Nanobody design against a DUF3775 domain-containing protein from Alphaproteobacteria

Target, possibly one domain of the protein: MDIAVDTVCFIIGKARELVIDERETDDDDDDAPAFASSPEQDELKEFIDTLDESEQAELVALAWIGQGTFTDEDWDEAVETALEEHPKAAAEYLLSLPLLVDDLEAGLEELGLSCDDED

Starting nanobody, numbered sequentially along the chain: QVQLVETGGGLVQPGGSLKLSCAASGSISKLANMGWYRQAPGKQRELVATMMLGGRTESEDSVKGRFTISRDNAKNTVYLQMNSLKPEDTAVYYCNAGDLWNPLLEYWGQGTQVTVSS

Modelled complex:
């Protein structure tokens, strides 16, 4: 896996902050579009866009493994699939996922990784 | 647009076998899952078996060991090998698939009749 686990964990933490901030608006409709424009969401999108193509594909593959579309044994195939021609940039796709945090965390766990700093 | 076309249904005796096929056609996107549901008269539609793009499968307990699902991802085709058929397997069998890049989009076939009778 070329993307650093710390980079994935940074993205998870930022995505989690977006969910928390939305709850503080006193709005019980929790289906705000993943691409609703906010400075924090735009910053996360830009951060993901700065990653190289391989790292962006690995983020998408992690999300797919967390969803169950692929397994950890299919890592190379999942990454290759994410590199194929597709209709969306990786950041756009990822930020459209309603369970992005859960998907990335589950994907890391399937690979035997976690954001817990238990050295 | 994606269209799903089922084939292979028909009439078979108890203990017999059938193989269902479902091919996706049209503006083909990648499909995250492909699988089969069935609906008997007066009953709710129920999952029979599904296969994810990576090969993971899920099936209803009543068909485990008798039905085998497989996919040819290059052809966007899913198969259901149905062995040791019983009268309670009689139903309309529907192909189902989900879009990889738009996970809320799903597709359904028109259905194929499977009848298990003497």

All structures and binding effects described here were computed, not measured.

Trial 1. Gly54Asn changed a binder CDR2 residue whose backbone formed a hydrogen bond with the backbone of target Thr69. The binder was predicted to hold the target far less firmly than the parent sequence (the best design so far), which was retained. The variant had no reliable docked position. Glycine may have allowed a close approach or backbone bend that asparagine could not.

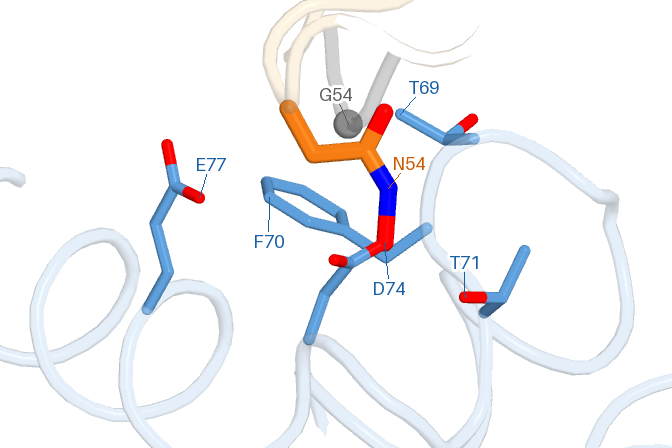
Gly54Asn near target Thr69 and Phe70, with the old residue in gray, the new one in orange and the target's residues in blue. Dashes in these pictures mark polar contacts in a single prediction; a bond that most other predictions lack is treated as absent in the text.

Trial 2. Leu100Phe + Trp101Tyr + Asn102Asp altered CDR3. Leu100 had rested against target Trp64, Trp101 had contacted target Val60, Trp64, Ala82, His86, Pro87 and Tyr93, and Asn102 had grazed target Lys88. Relative to the parent sequence, the set was predicted to strongly disfavor complex formation. No convincing complex emerged. Tyrosine, smaller and more polar than tryptophan, may have filled this largely hydrophobic site poorly, although no mutation was isolated.

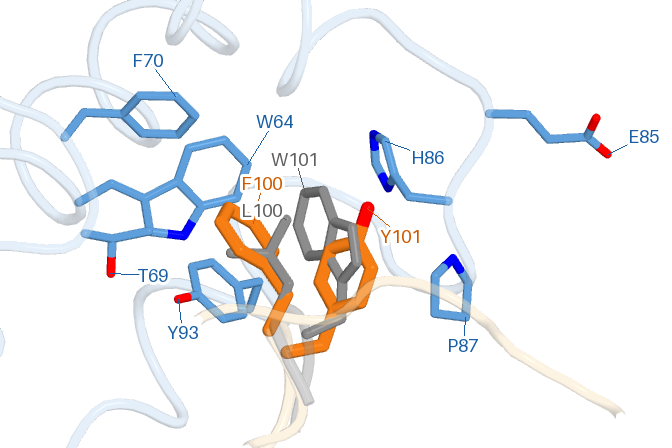
Leu100Phe and Trp101Tyr laid onto the earlier design's pose, near target Trp64, Pro87 and Tyr93.

Trial 3. Arg56Lys replaced a CDR2 arginine that lightly touched target Gly68, Thr71 and Glu110. Versus the parent sequence, the variant was probably the weaker binder. Lysine kept the positive charge but made no lasting contact, suggesting that arginine's longer reach or broad guanidinium group was useful here.

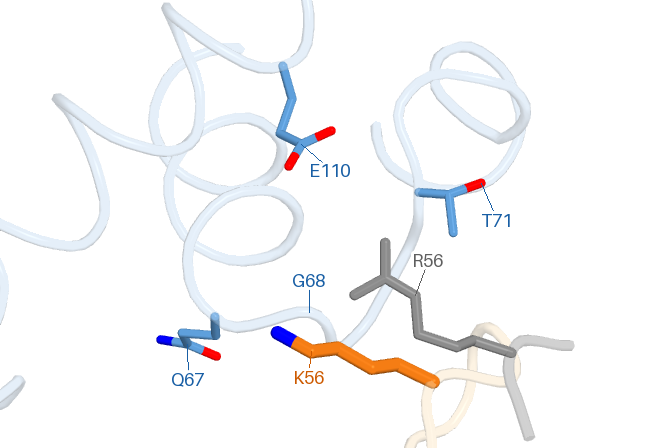
Arg56Lys with target Gly68, Thr71 and Glu110.

Trial 4. Gly54Leu + Leu100Pro + Pro103Lys changed the binder's backbone link to target Thr69 and its nonpolar contacts with target Trp64 and Leu97, respectively. With these mutations, the binder was expected to hold the target much less firmly. Its placement became uncertain. Added bulk at 54, a constrained backbone at 100 and a charge at 103 could each have contributed.

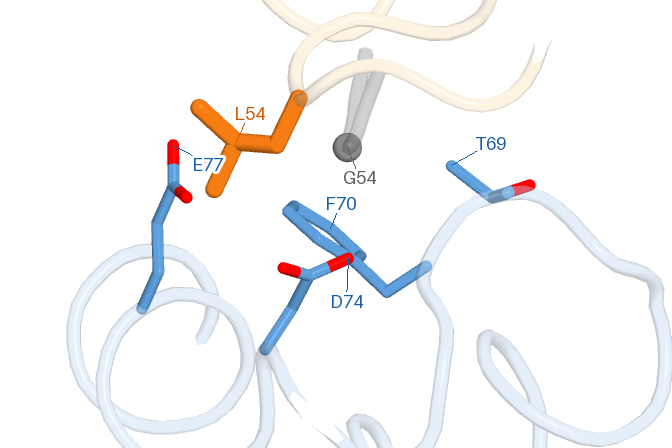
Gly54Leu laid onto the earlier design's pose, near target Thr69 and Phe70.

Trial 5. Ile28Leu + Ser29Arg + Leu31Phe replaced three CDR1 residues, none in steady contact with the target. In the prediction, the set favored complex formation, and the variant became the parent sequence. The new residues made no steady contact either, so contacts did not explain the gain. A change in loop shape or added positive charge near an acidic target might have helped.

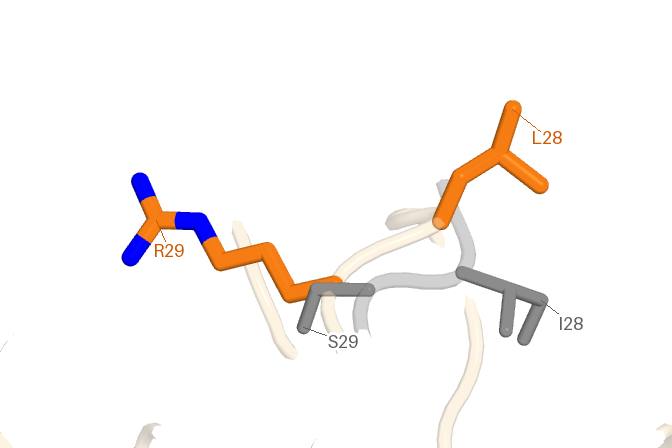
Ile28Leu and Ser29Arg, with no target residue close enough to be drawn.

Trial 6. Leu100Val shortened the CDR3 side chain that lay against Trp64, on a target helix. Versus the parent sequence, the variant was probably by far the weaker binder. It could not be placed on the target with confidence. Valine is also hydrophobic, but it branches next to the backbone, so leucine's particular shape appeared to matter.

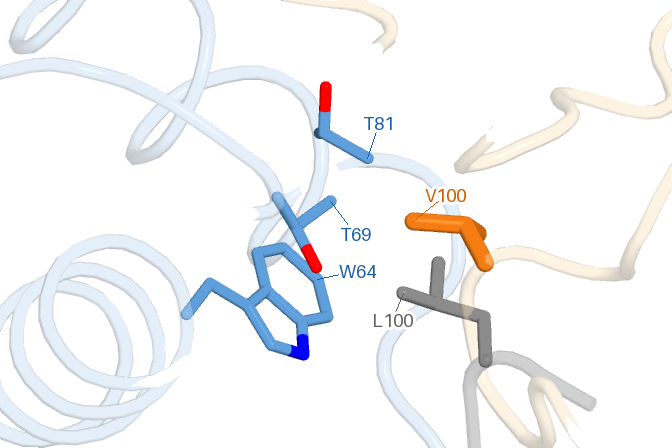
Leu100Val with target Trp64, Thr69 and Thr81.

Trial 7. Leu28Ile + Phe31Pro + Arg56Lys changed two CDR1 residues without steady target contacts and the CDR2 arginine, which in this parent lay against target Gly68. The binder was modelled as holding the target less firmly. Ile28 and Pro31 made no steady contact, Lys56 only brushed Gly68, and binder Trp101 lost a backbone hydrogen bond to target Lys88. This agreed with trial 3, though the CDR1 mutations may have shared responsibility.

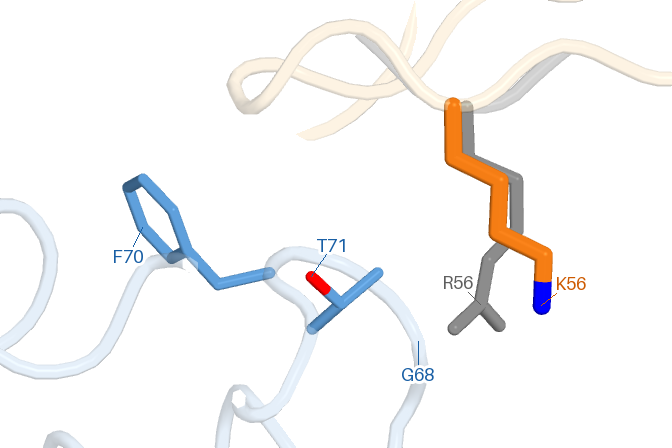
Arg56Lys with target Gly68, Phe70 and Thr71.

Trial 8. Leu100Pro, this time alone, replaced the binder leucine that contacted target Trp64. Relative to the parent sequence, it was computed to strongly disfavor complex formation. No dependable binding arrangement was found. Proline lacks leucine's reach and restricts the backbone, which may also have disturbed the neighboring binder Trp101.

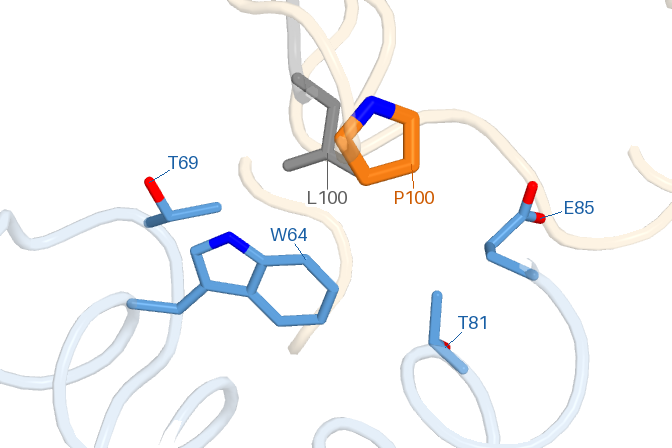
Leu100Pro with target Trp64, Thr69 and Thr81.

Trial 9. Asn33Ser shortened a CDR1 residue that had no steady target contact. The variant was probably the stronger binder, and it became the parent sequence. Ser33 also made no steady contact, but binder Arg29 gained a hydrogen bond to target Thr81 and a salt bridge with target Glu84, while binder Lys30 lost its bridge to that glutamate. Binder Pro103 also reached target Tyr93. The smaller residue may have let the loops settle differently.

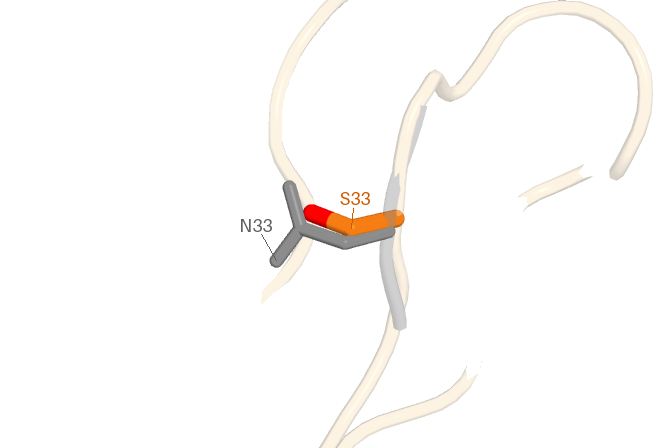
Asn33Ser, with no target residue close enough to be drawn.

Trial 10. Leu53Phe + Arg56Gly + Leu100Ile changed binder residues that touched target Phe70, Thr71 (lightly) and Trp64, respectively. The binder was predicted to hold the target far less firmly. Phe53 contacted target Phe70 and Glu77, Ile100 contacted target Trp64, Thr69 and Phe70, and Gly56 had no steady partner. Meanwhile, binder Met52 lost target Gly68, and binder Pro103 lost target Tyr93 and Leu97. The new local contacts seemed to come at the expense of the wider fit.

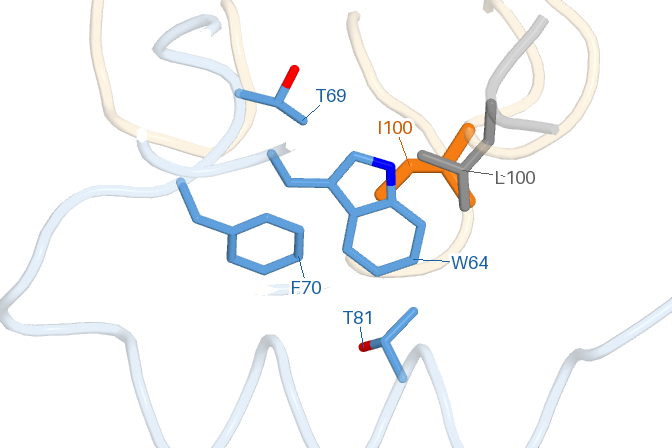
Leu100Ile with target Trp64, Thr69 and Phe70.

Trial 11. Thr57Ala + Asn102Thr + Leu104Asn changed one CDR2 and two CDR3 residues, none steadily touching the target. The set was predicted to favor complex formation and was carried into the parent sequence. Thr102 grazed target Lys88, Ala57 and Asn104 made no steady contact, and binder Leu53 gained contact with target Thr69. The benefit may have come from loop positioning, but no single mutation could be credited.

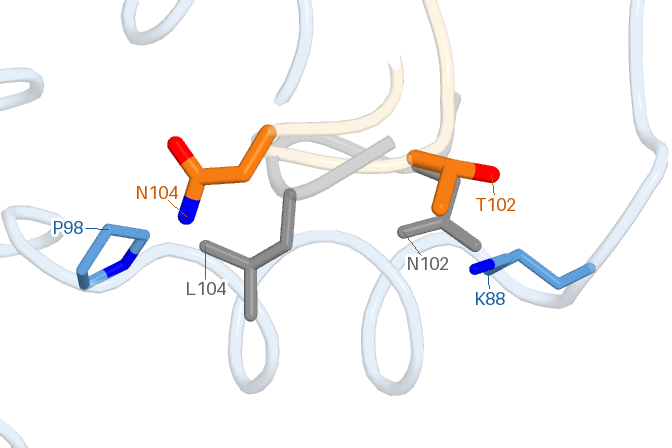
Asn102Thr and Leu104Asn with target Lys88 and Pro98.

Trial 12. Pro103Glu replaced a CDR3 proline nestled against target Tyr93, Ser96 and Leu97. Versus the parent sequence, the variant was probably a much weaker binder. Glu103 contacted only target Pro98. Binder Leu53 lost target Thr69, and binder Trp101 lost its backbone hydrogen bond to target Lys88. A flexible, charged residue likely suited this mostly nonpolar patch poorly and no longer held the loop in shape.

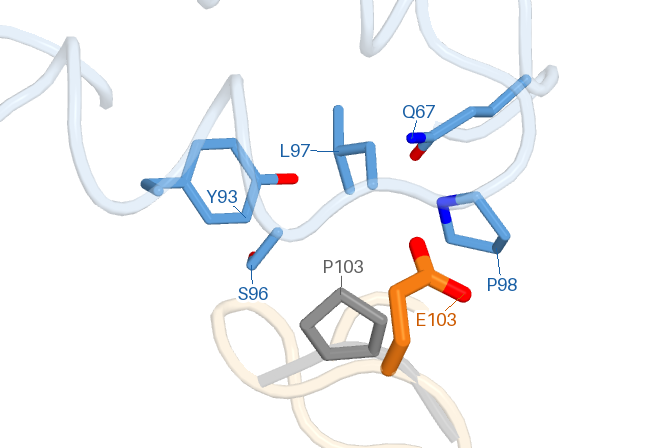
Pro103Glu with target Tyr93, Ser96, Leu97 and Pro98.

Trial 13. Leu100Val was tried on the updated parent sequence, where the leucine still contacted target Trp64. With it, the binder was expected to hold the target much less firmly. Val100 did touch Trp64 this time, so the contacts alone did not explain the loss. As in trial 6, valine's shorter, differently branched side chain probably fitted less well.

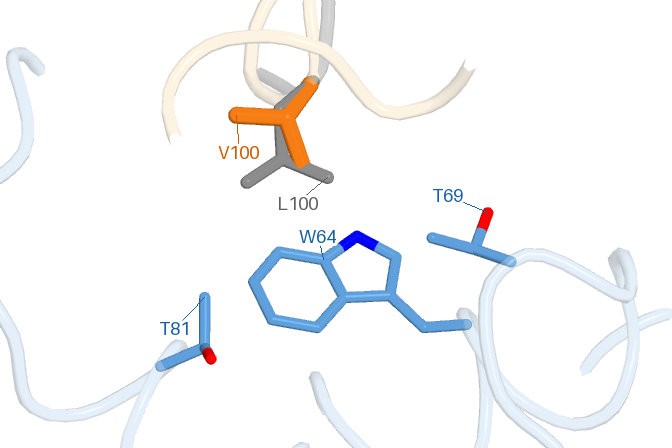
Leu100Val beside target Trp64, with Thr69 and Thr81 nearby.

Trial 14. Ala32Glu enlarged a CDR1 residue that just reached target Thr69. Relative to the parent sequence, it appeared in the model to disfavor complex formation. Glu32 lightly touched target Gln67 and Thr69 but formed no salt bridge. An unpaired negative charge near an already acidic target may have been the cost.

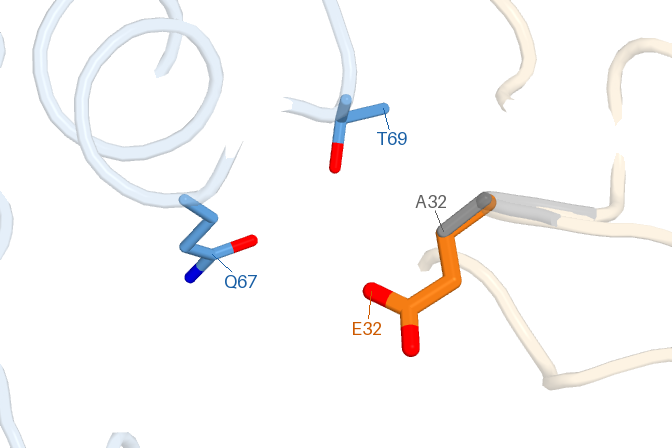
Ala32Glu with target Gln67 and Thr69.

Trial 15. Arg29Ser reverted a CDR1 residue that by now formed salt bridges with target Glu77 and Glu84 and a hydrogen bond to target Thr81. Versus the parent sequence, the variant was probably the weaker binder. Ser29 made no steady contact, and binder Leu53 lost target Thr69. Serine presumably lacked the length and charge to engage this acidic helix face.

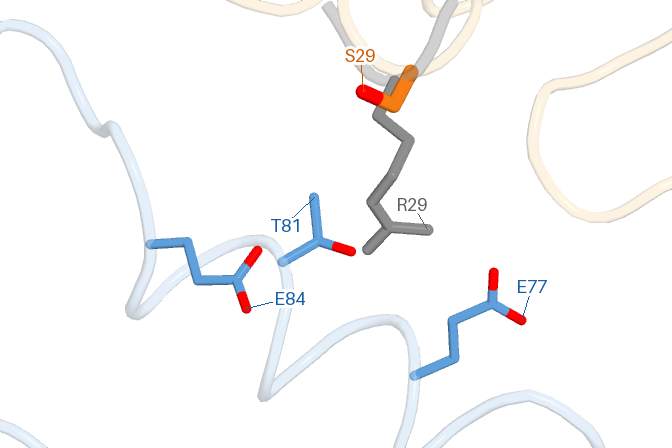
Arg29Ser with target Glu77, Thr81 and Glu84.

Trial 16. Lys30Gly removed a CDR1 side chain that only brushed target Glu85. The binder was computed to hold the target far less firmly. Gly30 had no steady contact, and the neighboring binder Arg29 lost its bonds to target Glu77, Thr81 and Glu84. Glycine may have loosened the loop that presented the arginine, while also removing a positive charge.

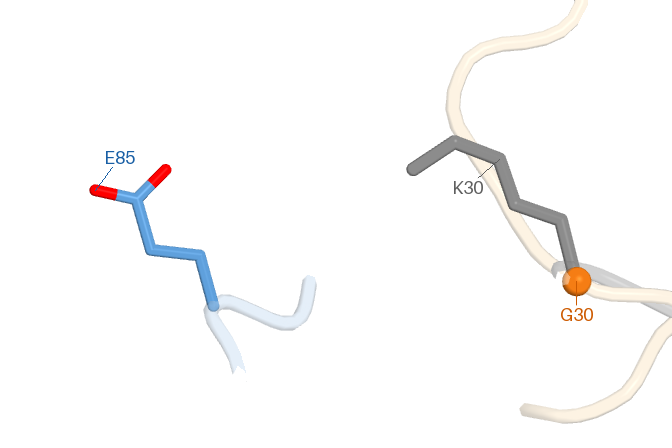
Lys30Gly with target Glu85.

Trial 17. Met52His replaced a CDR2 methionine lying against Gly68 and Thr69, in a target loop. The mutation was predicted to leave complex formation about unaffected, and the parent sequence was kept. His52 retained the Thr69 contact but not the Gly68 one, suggesting that the latter contributed little or that histidine compensated for it.

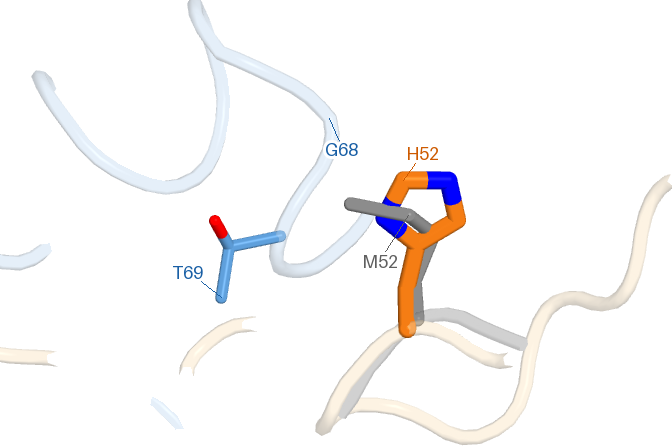
Met52His with target Gly68 and Thr69.

Trial 18. Leu53Arg + Gly54Leu + Pro103Ala changed three contacting binder residues. Leu53 had rested on target Thr69 and Phe70, Gly54 had bonded to the Thr69 backbone, and Pro103 had met target Tyr93, Ser96 and Leu97. The variant was probably much the weaker binder. No trustworthy pose emerged. Crowding at 54 would fit trial 1, but losing the nonpolar leucine or rigid proline could also have mattered.

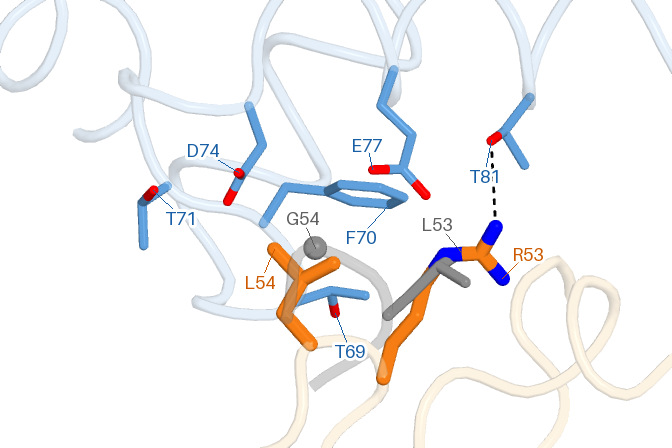
Leu53Arg and Gly54Leu with target Thr69, Phe70, Asp74 and Glu77.

Trial 19. Arg29Trp + Gly54Asn + Leu100Phe replaced the binder residues that engaged target Glu77, Thr81 and Glu84, the target Thr69 backbone, and target Trp64, respectively. The binder was predicted to hold the target far less firmly. The model could not settle on a complex. Gly54Asn alone had done this in trial 1, and tryptophan cannot form salt bridges, so the role of Phe100 remained unclear.

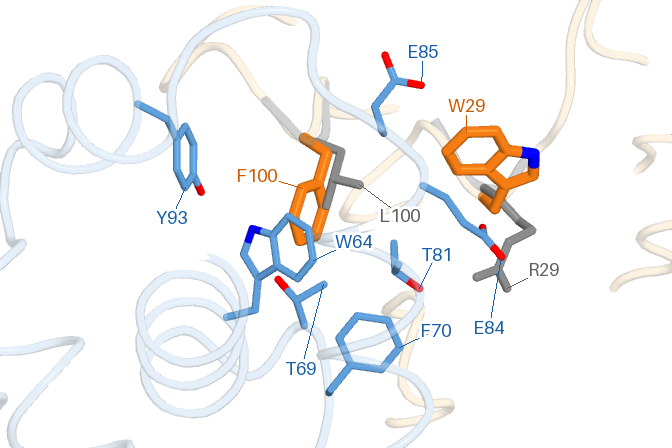
Arg29Trp and Leu100Phe laid onto the earlier design's pose, near target Trp64, Thr81 and Glu84.

The best design came from trial 11 and carried Ile28Leu + Ser29Arg + Leu31Phe + Asn33Ser + Thr57Ala + Asn102Thr + Leu104Asn. It was predicted to bind far better than the starting nanobody, with a confidently modelled interface.

Final nanobody: QVQLVETGGGLVQPGGSLKLSCAASGSLRKFASMGWYRQAPGKQRELVATMMLGGRAESEDSVKGRFTISRDNAKNTVYLQMNSLKPEDTAVYYCNAGDLWTPNLEYWGQGTQVTVSS

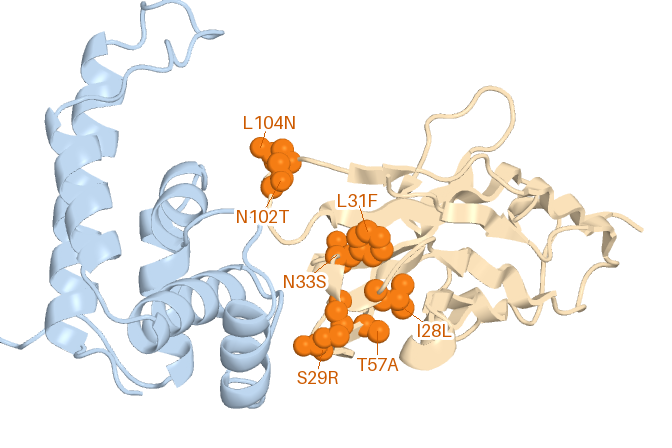
The whole final complex, with the target in pale blue, the binder in pale orange and the side chains that differ from the start as orange spheres.

The predictions favored a hydrophobic CDR3. Binder Leu100 lay against target Trp64, and valine or proline there was costly. Binder Trp101, never mutated alone, covered target Val60, Trp64, Ala82, Pro87 and Tyr93 and made a backbone hydrogen bond to target Lys88. Binder Pro103 supplied a rigid, nonpolar surface for target Tyr93, Ser96 and Leu97.

In CDR2, they favored Gly54 for backbone pairing with target Thr69, beside a nonpolar Leu53 on target Thr69 and Phe70. Binder position 52 accepted methionine or histidine, and position 56 did better with arginine than lysine. In CDR1, they favored positive charge, with Arg29 facing target Glu77, Thr81 and Glu84 and Lys30 apparently supporting it, along with a small serine at 33.

The predicted gains all came from changing binder residues that had no steady target contact at the time, while preserving the core. The predictions argued against adding a side chain at binder position 54, reshaping Leu100, placing glutamate at 32 or 103, and removing the basic side chains at 29 or 30.